Student: The target is the FAD-binding FR-type domain of ferredoxin--NAD(P)(+) reductase CarAd from Metapseudomonas resinovorans.

Target sequence: ISRMEAEVVEVRALTHDLLSVRLRTDGPANFLPGQFCLVEAEQLPGVVRAYSMANLKNPEGIWEFYIKRVPTGRFSPWLFENRKEGARLFLTGPMGTSFFR

Starting nanobody: QVQLQESGGGLVQAGGSLRLSCAASGRTDSIILMGWFRQAPGKEREFVAAIFWSNGNKYDADSVKGRFAISRDNAKNTVYLQMNSLKPEDTAVYYCAALVSDPGNLGRSGILYWGQGTQVTVSS

The predicted pose of the binder on its target:
């Protein structure tokens, strides 16, 4: 697996403290249900979070995550304050079991 | 909280081998996976390898595939990285990492914790 650069292409507020964030990578989004990626922002060096994908694999390179705001955390508050299309994030993955539940 | 203690770094000739170790302590019952990242001077930190704590499934970066092997000893809460056929481009600070379940997101997210790093230098 490798680290992929991703661009935020859509952000939707699902609730006051929950976002749907859709990212695009250059290549296809190849993952299985139940997998997750490690997610980083350039602006938050050393801060890494894992999130499970909320969508299905696709050739368009779309990775969707549901991210709850955790007020005492480092990543989700930053994301809520900086949520905009065109922002750059980095994904490492996919990881996790695909057939064991 | 989880604390991570690395060991095993050092200086080695190209083509040589090293074995890194990382012991986890503290709240280890929520560890999802442990692994290694590395950062060479002037470069971004990069993923190297990881192993799932529950089932032993392994992931590695393409750049180390076939040369590095990750393993675990669950009884000691320890992960190992066997590095073989080392090249000068493997020179970096190697960081142990542990991914811990984040209960604030109903188990659908995790927080990665870092060790302090151990230097690996591969001379030509």
């Amino acid at each position: 697996i490798s680290r992929m650069e991703a661009e935020v292409v859509e952000v939707r507020a699902l609730t006051h403290d929950l976002l749907s964030v859709r990212l695009r990578t250059d290549g296809p989004a190849n993952f299985l249900p139940g997998q997750f990626c490690l997610v980083e922002a350039e602006q938050l060096p050393g801060v890494v979070r894992a999130y499970s994908m909320a969508n299905l694999k696709n050739p368009e390179g779309i990775w969707e995550f549901y991210i709850k705001r955790v007020p005492t955390g480092r990543f989700s508050p930053w994301l809520f304050e900086n949520r905009k299309e065109g922002a750059r994030l980095f994904l490492t993955g996919p990881m996790g079991t695909s057939f064991f539940r | 909280q989880v604390q991570l203690q690395e060991s095993g770094g050092g200086l080695v000739q190209a083509g040589g081998s090293l074995r890194l170790s990382c012991a986890a302590s503290g709240r280890t019952d929520s560890i999802i996976l442990m692994g290694w990242f590395r950062q060479a001077p002037g470069k971004e930190r990069e993923f190297v390898a990881a192993i799932f704590w529950s089932n032993g499934n392994k992931y590695d970066a393409d750049s180390v595939k076939g040369r590095f092997a990750i393993s675990r000893d669950n009884a000691k809460n320890t992960v190992y990285l066997q590095m073989n056929s080392l090249k000068p481009e493997d020179t970096a600070v190697y960081y142990c990492a542990a991914l811990v379940s984040d209960p604030g997101n109903l188990g659908r997210s995790g927080i990665l914790y870092w060790g302090q790093g151990t230097q690996v230098t591969v001379s030509s």

Tutor: Every structure and binding outcome here is a computer prediction rather than a measurement.

Student: What does L112I, in the binder's CDR3, do?

Tutor: It underperforms the starting design in silico. Leu112 lies against target Val48, and their backbones share a hydrogen bond. Isoleucine keeps the packing but loses that bond, and binder Trp114 loses its bond to target Gly46. Branching near the backbone may disturb this pairing.

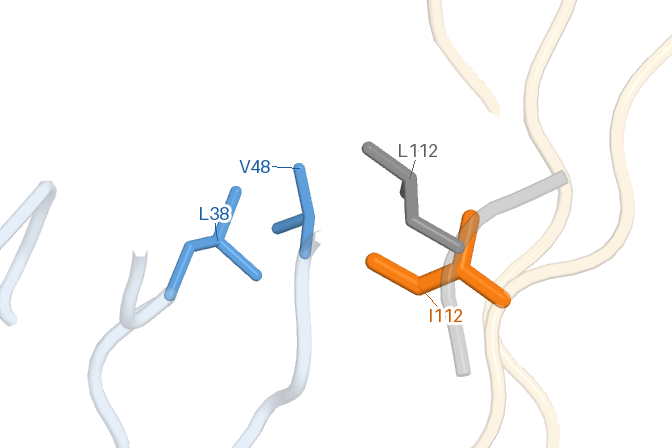
L112I beside target Leu38 and Val48, with the old side chain gray, the new one orange and target residues blue. In every panel, a dashed line is a polar contact in that particular model; only those that persist from model to model count as bonds in the text.

Student: And S109V with L112P, both in CDR3?

Tutor: This mutant is a poorer predicted binder. Ser109 touches target Tyr51, and valine adds target Phe36, Ala50 and Ser52. However, Pro112 only grazes target Val48 and has no backbone NH to donate, which may outweigh the added packing.

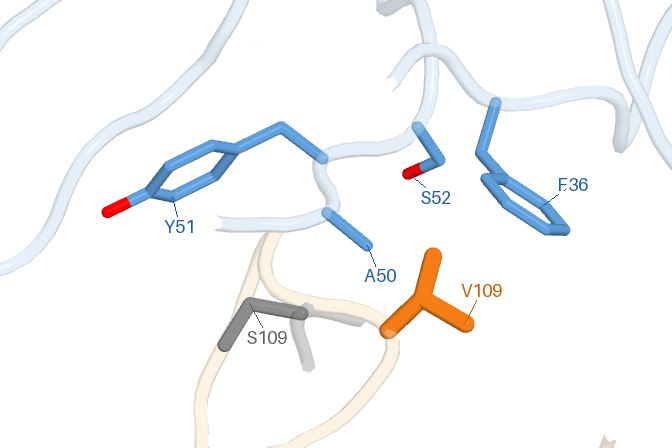
S109V with target Phe36, Ala50, Tyr51 and Ser52.

Student: What about Y59D in CDR2 with G110I in CDR3?

Tutor: The pair is predicted to be severely damaging, and no reliable binding arrangement emerges. Tyr59 normally rests on target Ile1 and Met95 and hydrogen-bonds to the target's Gly96 backbone, while Gly110 pairs backbones with target Ala50. Either losing the ring or crowding that pairing could be responsible.

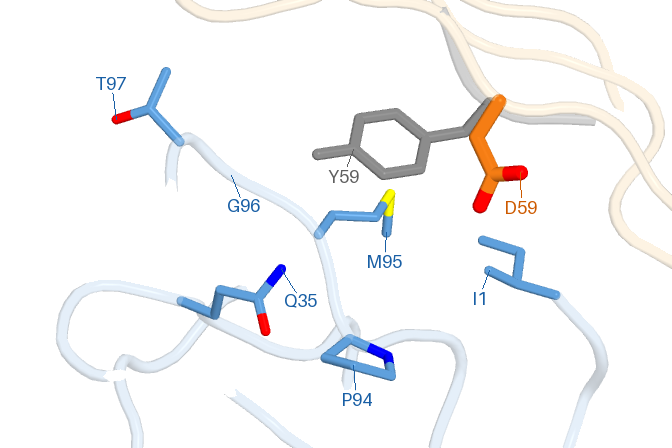
Y59D laid onto the earlier pose, near target Ile1, Met95 and Gly96.

Student: How does L112S fare?

Tutor: It is far less likely to bind, by the model, which cannot place it with confidence. Small, polar serine probably cannot replace leucine's hydrophobic contact with target Val48.

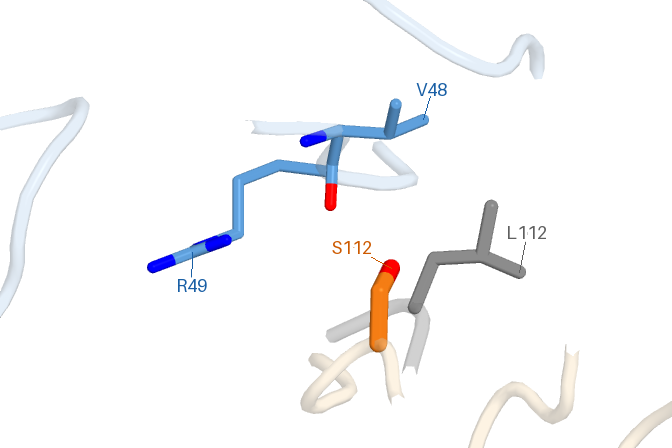
L112S laid onto the earlier pose, beside target Val48 and Arg49.

Student: What happens with F52W in CDR2?

Tutor: It is predicted to be deleterious. Phe52 sits against target Phe36, Met95 and Gly96, and tryptophan trades Met95 for target Phe99. Binder Leu33 also loses target Phe36, and binder Leu99 loses target Leu38, so the larger ring may displace its neighbours.

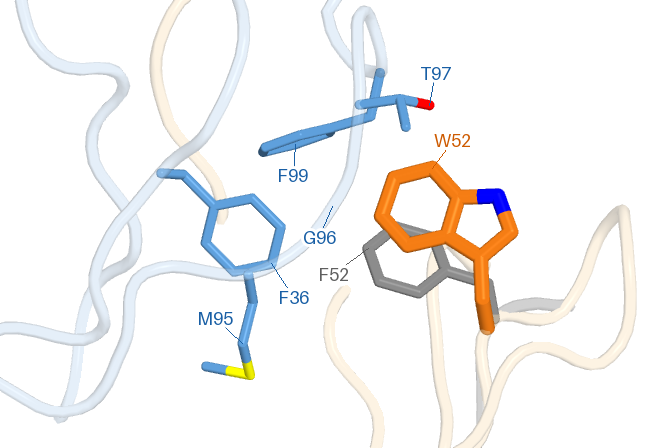
F52W among target Phe36, Met95, Gly96 and Phe99.

Student: And L99V in CDR3?

Tutor: It underperforms badly in silico, with no dependable complex. Leu99 reaches a hydrophobic patch formed by target Phe36, Leu38 and Ala50, and valine may be too short to fill it.

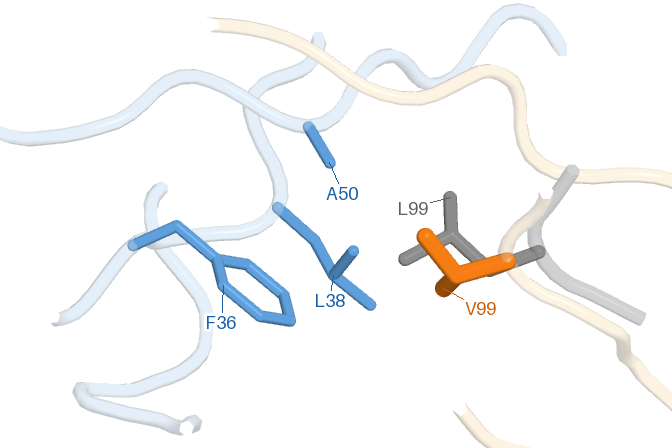
L99V with target Phe36, Leu38 and Ala50.

Student: What does S54N do in CDR2?

Tutor: It is predicted to be beneficial and becomes the working design. Ser54 has no lasting contact, whereas asparagine's longer amide side chain hydrogen-bonds to the backbone of target Arg101. Binder Ile32 also meets target Phe100, and both additions may help.

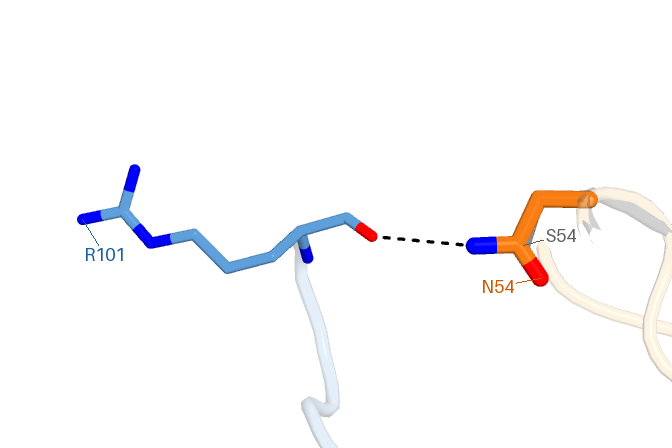
S54N beside target Arg101.

Student: What about Y59R with G110E?

Tutor: This is a much poorer predicted binder than the working design, and its placement is uncertain. Long, charged side chains may suit neither the surface around target Met95 nor the close approach to target Ala50, though their effects cannot be separated.

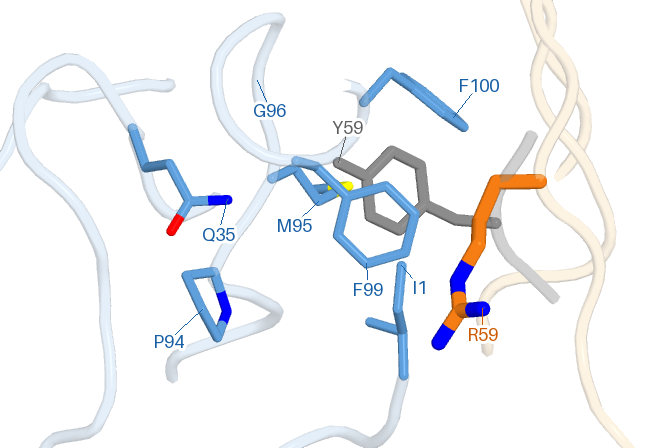
Y59R near target Ile1, Met95 and Gly96.

Student: And R108P with I111T, in CDR3?

Tutor: The mutant outperforms the working design in silico, so both replacements join S54N. Arg108 only brushes the target at this stage, while proline settles against target Phe99 and Phe100. Ile111 leans on target Arg49, whereas threonine hydrogen-bonds to it. That arginine also gains a salt bridge with binder Asp102 and a bond to the binder's Gly110 backbone. A nonpolar ring plausibly suits the aromatics, and a hydroxyl the arginine, but neither earns the credit alone.

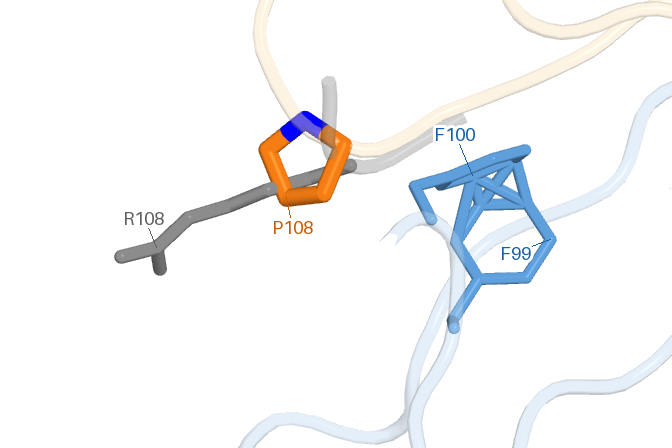
R108P beside target Phe99 and Phe100.

Student: How does L106P fare in the same loop?

Tutor: It is predicted to be neutral and is not kept. Leucine's contact with target Val70 disappears, as do those of binder Ile32 and Ser101 with target Phe100. A new backbone bond between binder Pro108 and target Ser52 may compensate.

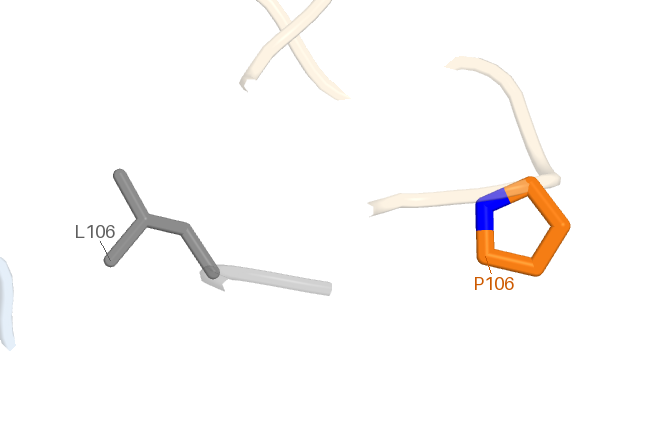
L106P, with the old binder laid onto the new pose and no target residue close enough to draw.

Student: What about S101Y with D102E, also in CDR3?

Tutor: Binding is less likely, by the model. Tyr101 touches target Phe100 as serine does, and Glu102 preserves the salt bridge to target Arg49. Binder Ile32 loses target Phe100, but other contacts form, so the contacts offer no clear explanation.

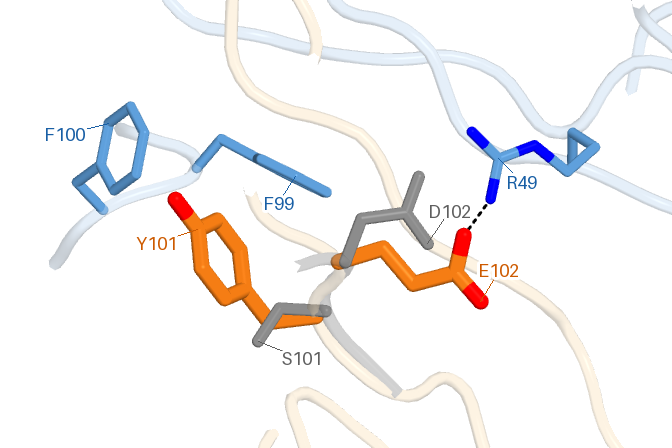
S101Y and D102E with target Arg49, Phe99 and Phe100.

Student: And D102F with T111L?

Tutor: Together they are predicted to be strongly deleterious. Both new side chains touch target Arg49, and Phe102 reaches target Val70, but the salt bridge and threonine's hydrogen bond are gone. The charged arginine seems to prefer polar partners.

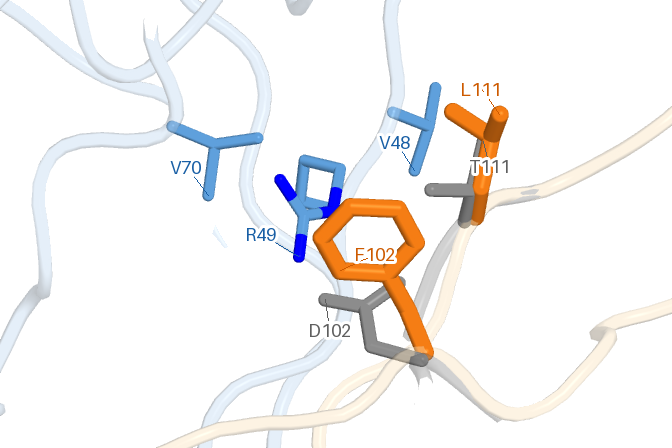
T111L and D102F with target Val48, Arg49 and Val70.

Student: What do L106F and L112F do together?

Tutor: They give a far poorer predicted binder with no trustworthy pose. The leucines lie against target Val70 and Val48, respectively, and rigid aromatic rings may be too bulky at either site.

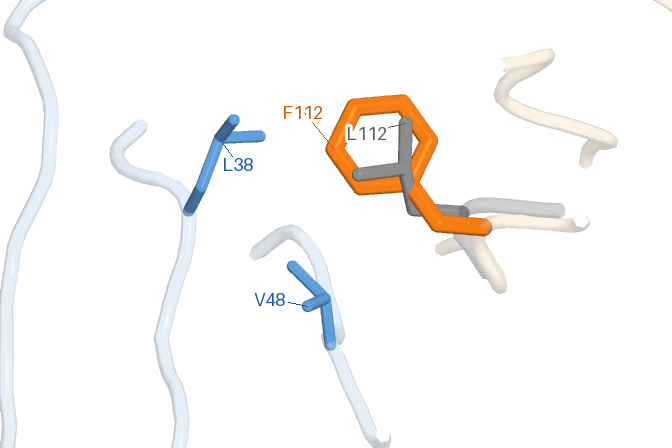
L112F near target Leu38 and Val48.

Student: How about S109Y?

Tutor: It is predicted to be tolerated, with no real gain, so serine stays. Ser109 now hydrogen-bonds to target Arg49 and touches target Tyr51. Tyrosine instead contacts target Phe36 and Ala50, pairing backbones with the latter. Losses elsewhere, including binder Asp102's salt bridge, may cancel those gains.

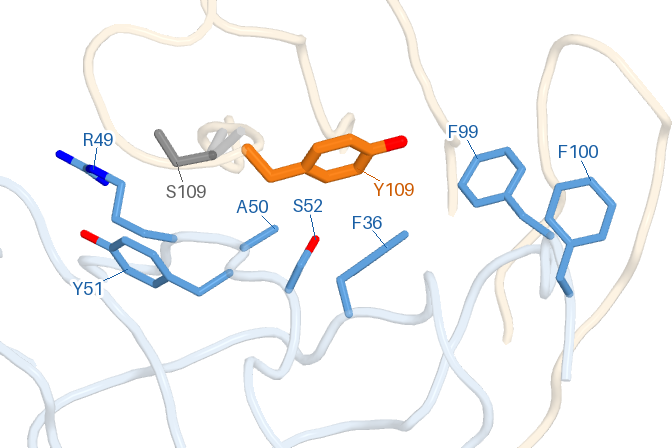
S109Y among target Phe36, Arg49, Ala50 and Tyr51.

Student: And F52M with S101R?

Tutor: The combination is predicted to be advantageous, and both enter the working design. Methionine retains target Phe36 and Gly96 but gives up target Met95, while binder Arg101 touches target Phe100 as serine does. Binder Leu33 loses target Phe36. These contacts do not explain the gain, although long, flexible side chains might fit more comfortably.

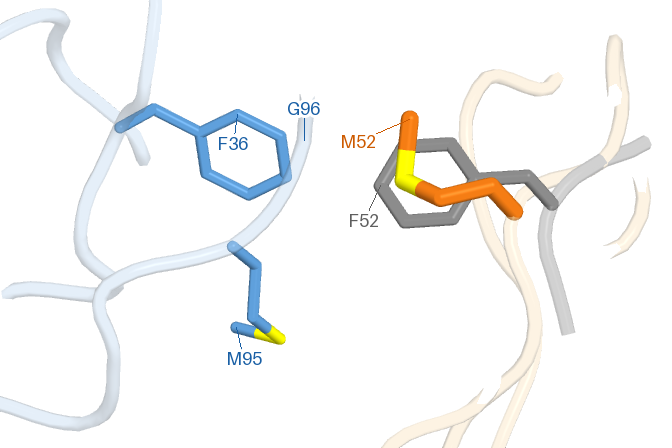
F52M with target Phe36, Met95 and Gly96.

Student: What happens with Y59N and R101Y?

Tutor: The mutant underperforms by a wide margin in silico, and it docks differently. Asn59 meets target Leu56 and Lys57 instead of Ile1, Met95 and Gly96, while position 101 moves from target Phe100 to target Leu18 and Tyr66. Losing Tyr59 may remove an anchor, but either replacement could contribute.

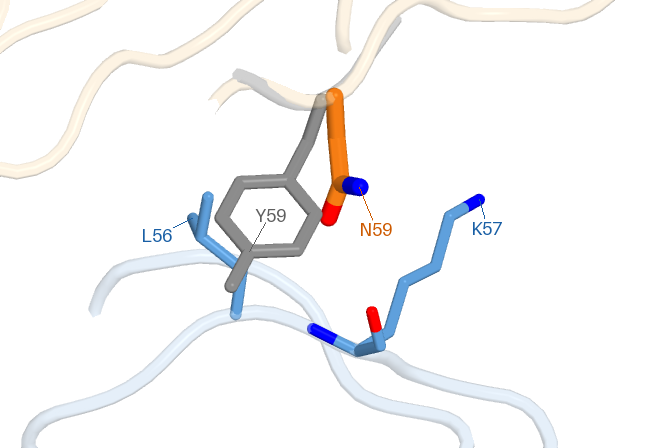
Y59N near target Leu56 and Lys57, with the old binder laid onto the new pose.

Student: How does L99W fare?

Tutor: It is predicted to be highly damaging, leaving no convincing bound structure. Leu99 now nestles among target Phe36, Leu38, Ala50 and Phe99. Taken with the valine mutant, this suggests a site that needs leucine's size and shape as well as its hydrophobicity.

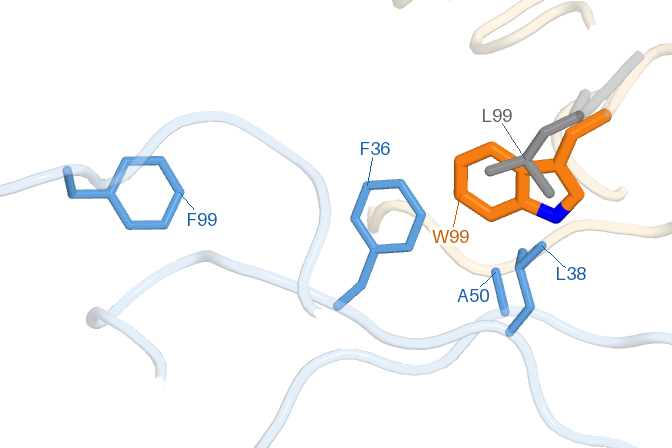
L99W among target Phe36, Leu38, Ala50 and Phe99.

Student: And P108I with G110E?

Tutor: By the model, this mutant is much less likely to bind. Position 108 moves from target Phe100 to target Tyr66. Glu110 keeps the backbone bond to target Ala50 but loses the one to target Arg49. Binder Asp102's salt bridge and binder Leu99's contact with target Leu38 also vanish, suggesting that one or both replacements reshape the loop.

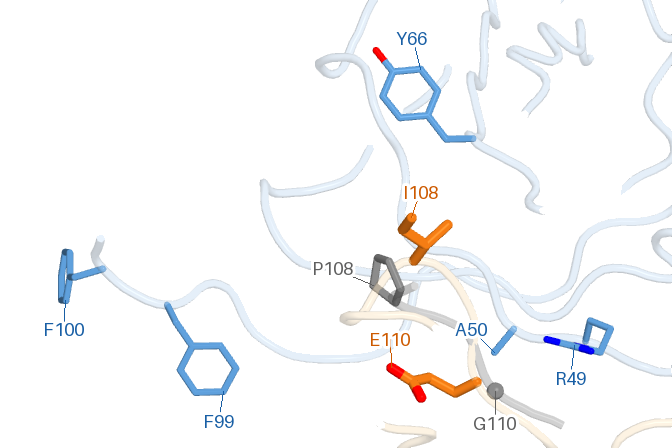
P108I and G110E with target Arg49, Ala50, Tyr66 and Phe100.

Student: Which design comes out best overall?

Tutor: The one carrying F52M, S54N, S101R, R108P and I111T, a far better predicted binder than the start, with a confidently modelled interface.

Final sequence: QVQLQESGGGLVQAGGSLRLSCAASGRTDSIILMGWFRQAPGKEREFVAAIMWNNGNKYDADSVKGRFAISRDNAKNTVYLQMNSLKPEDTAVYYCAALVRDPGNLGPSGTLYWGQGTQVTVSS

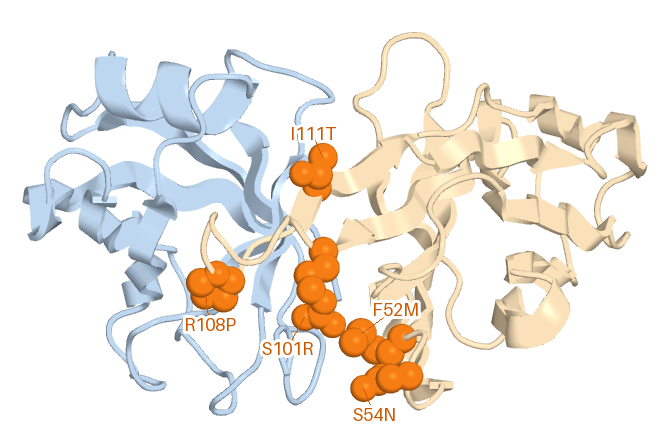
The final complex, with the target pale blue, the binder pale orange and side chains that differ from the start as orange spheres.

Student: So what does this target want from a binder?

Tutor: The predictions favor a CDR3 that pairs its backbone with the target strand from Val48 to Ala50, through Gly110 and Leu112, while Leu99 fills the patch around target Phe36. The two leucines have the clearest support, from single replacements. Polar Asp102 and Thr111 appear to suit target Arg49, and Pro108 and binder Arg101 sit against target Phe100, though that evidence comes from paired changes.

In CDR2, they favor Tyr59 against target Ile1 and Met95, a hydrogen-bonding asparagine at 54, and methionine at 52 when accompanied by binder Arg101. Framework Glu44, Phe47 and Trp114 add contacts that go untested, while binder positions 106 and 109 allow some variation.

They argue against resizing or reshaping Leu99 and Leu112, putting tryptophan at 52, and swapping target Arg49's polar partners for hydrophobic ones. Tyr59 and Gly110 also look best left alone: every mutant changing either is predicted to bind far more poorly, although neither is replaced on its own.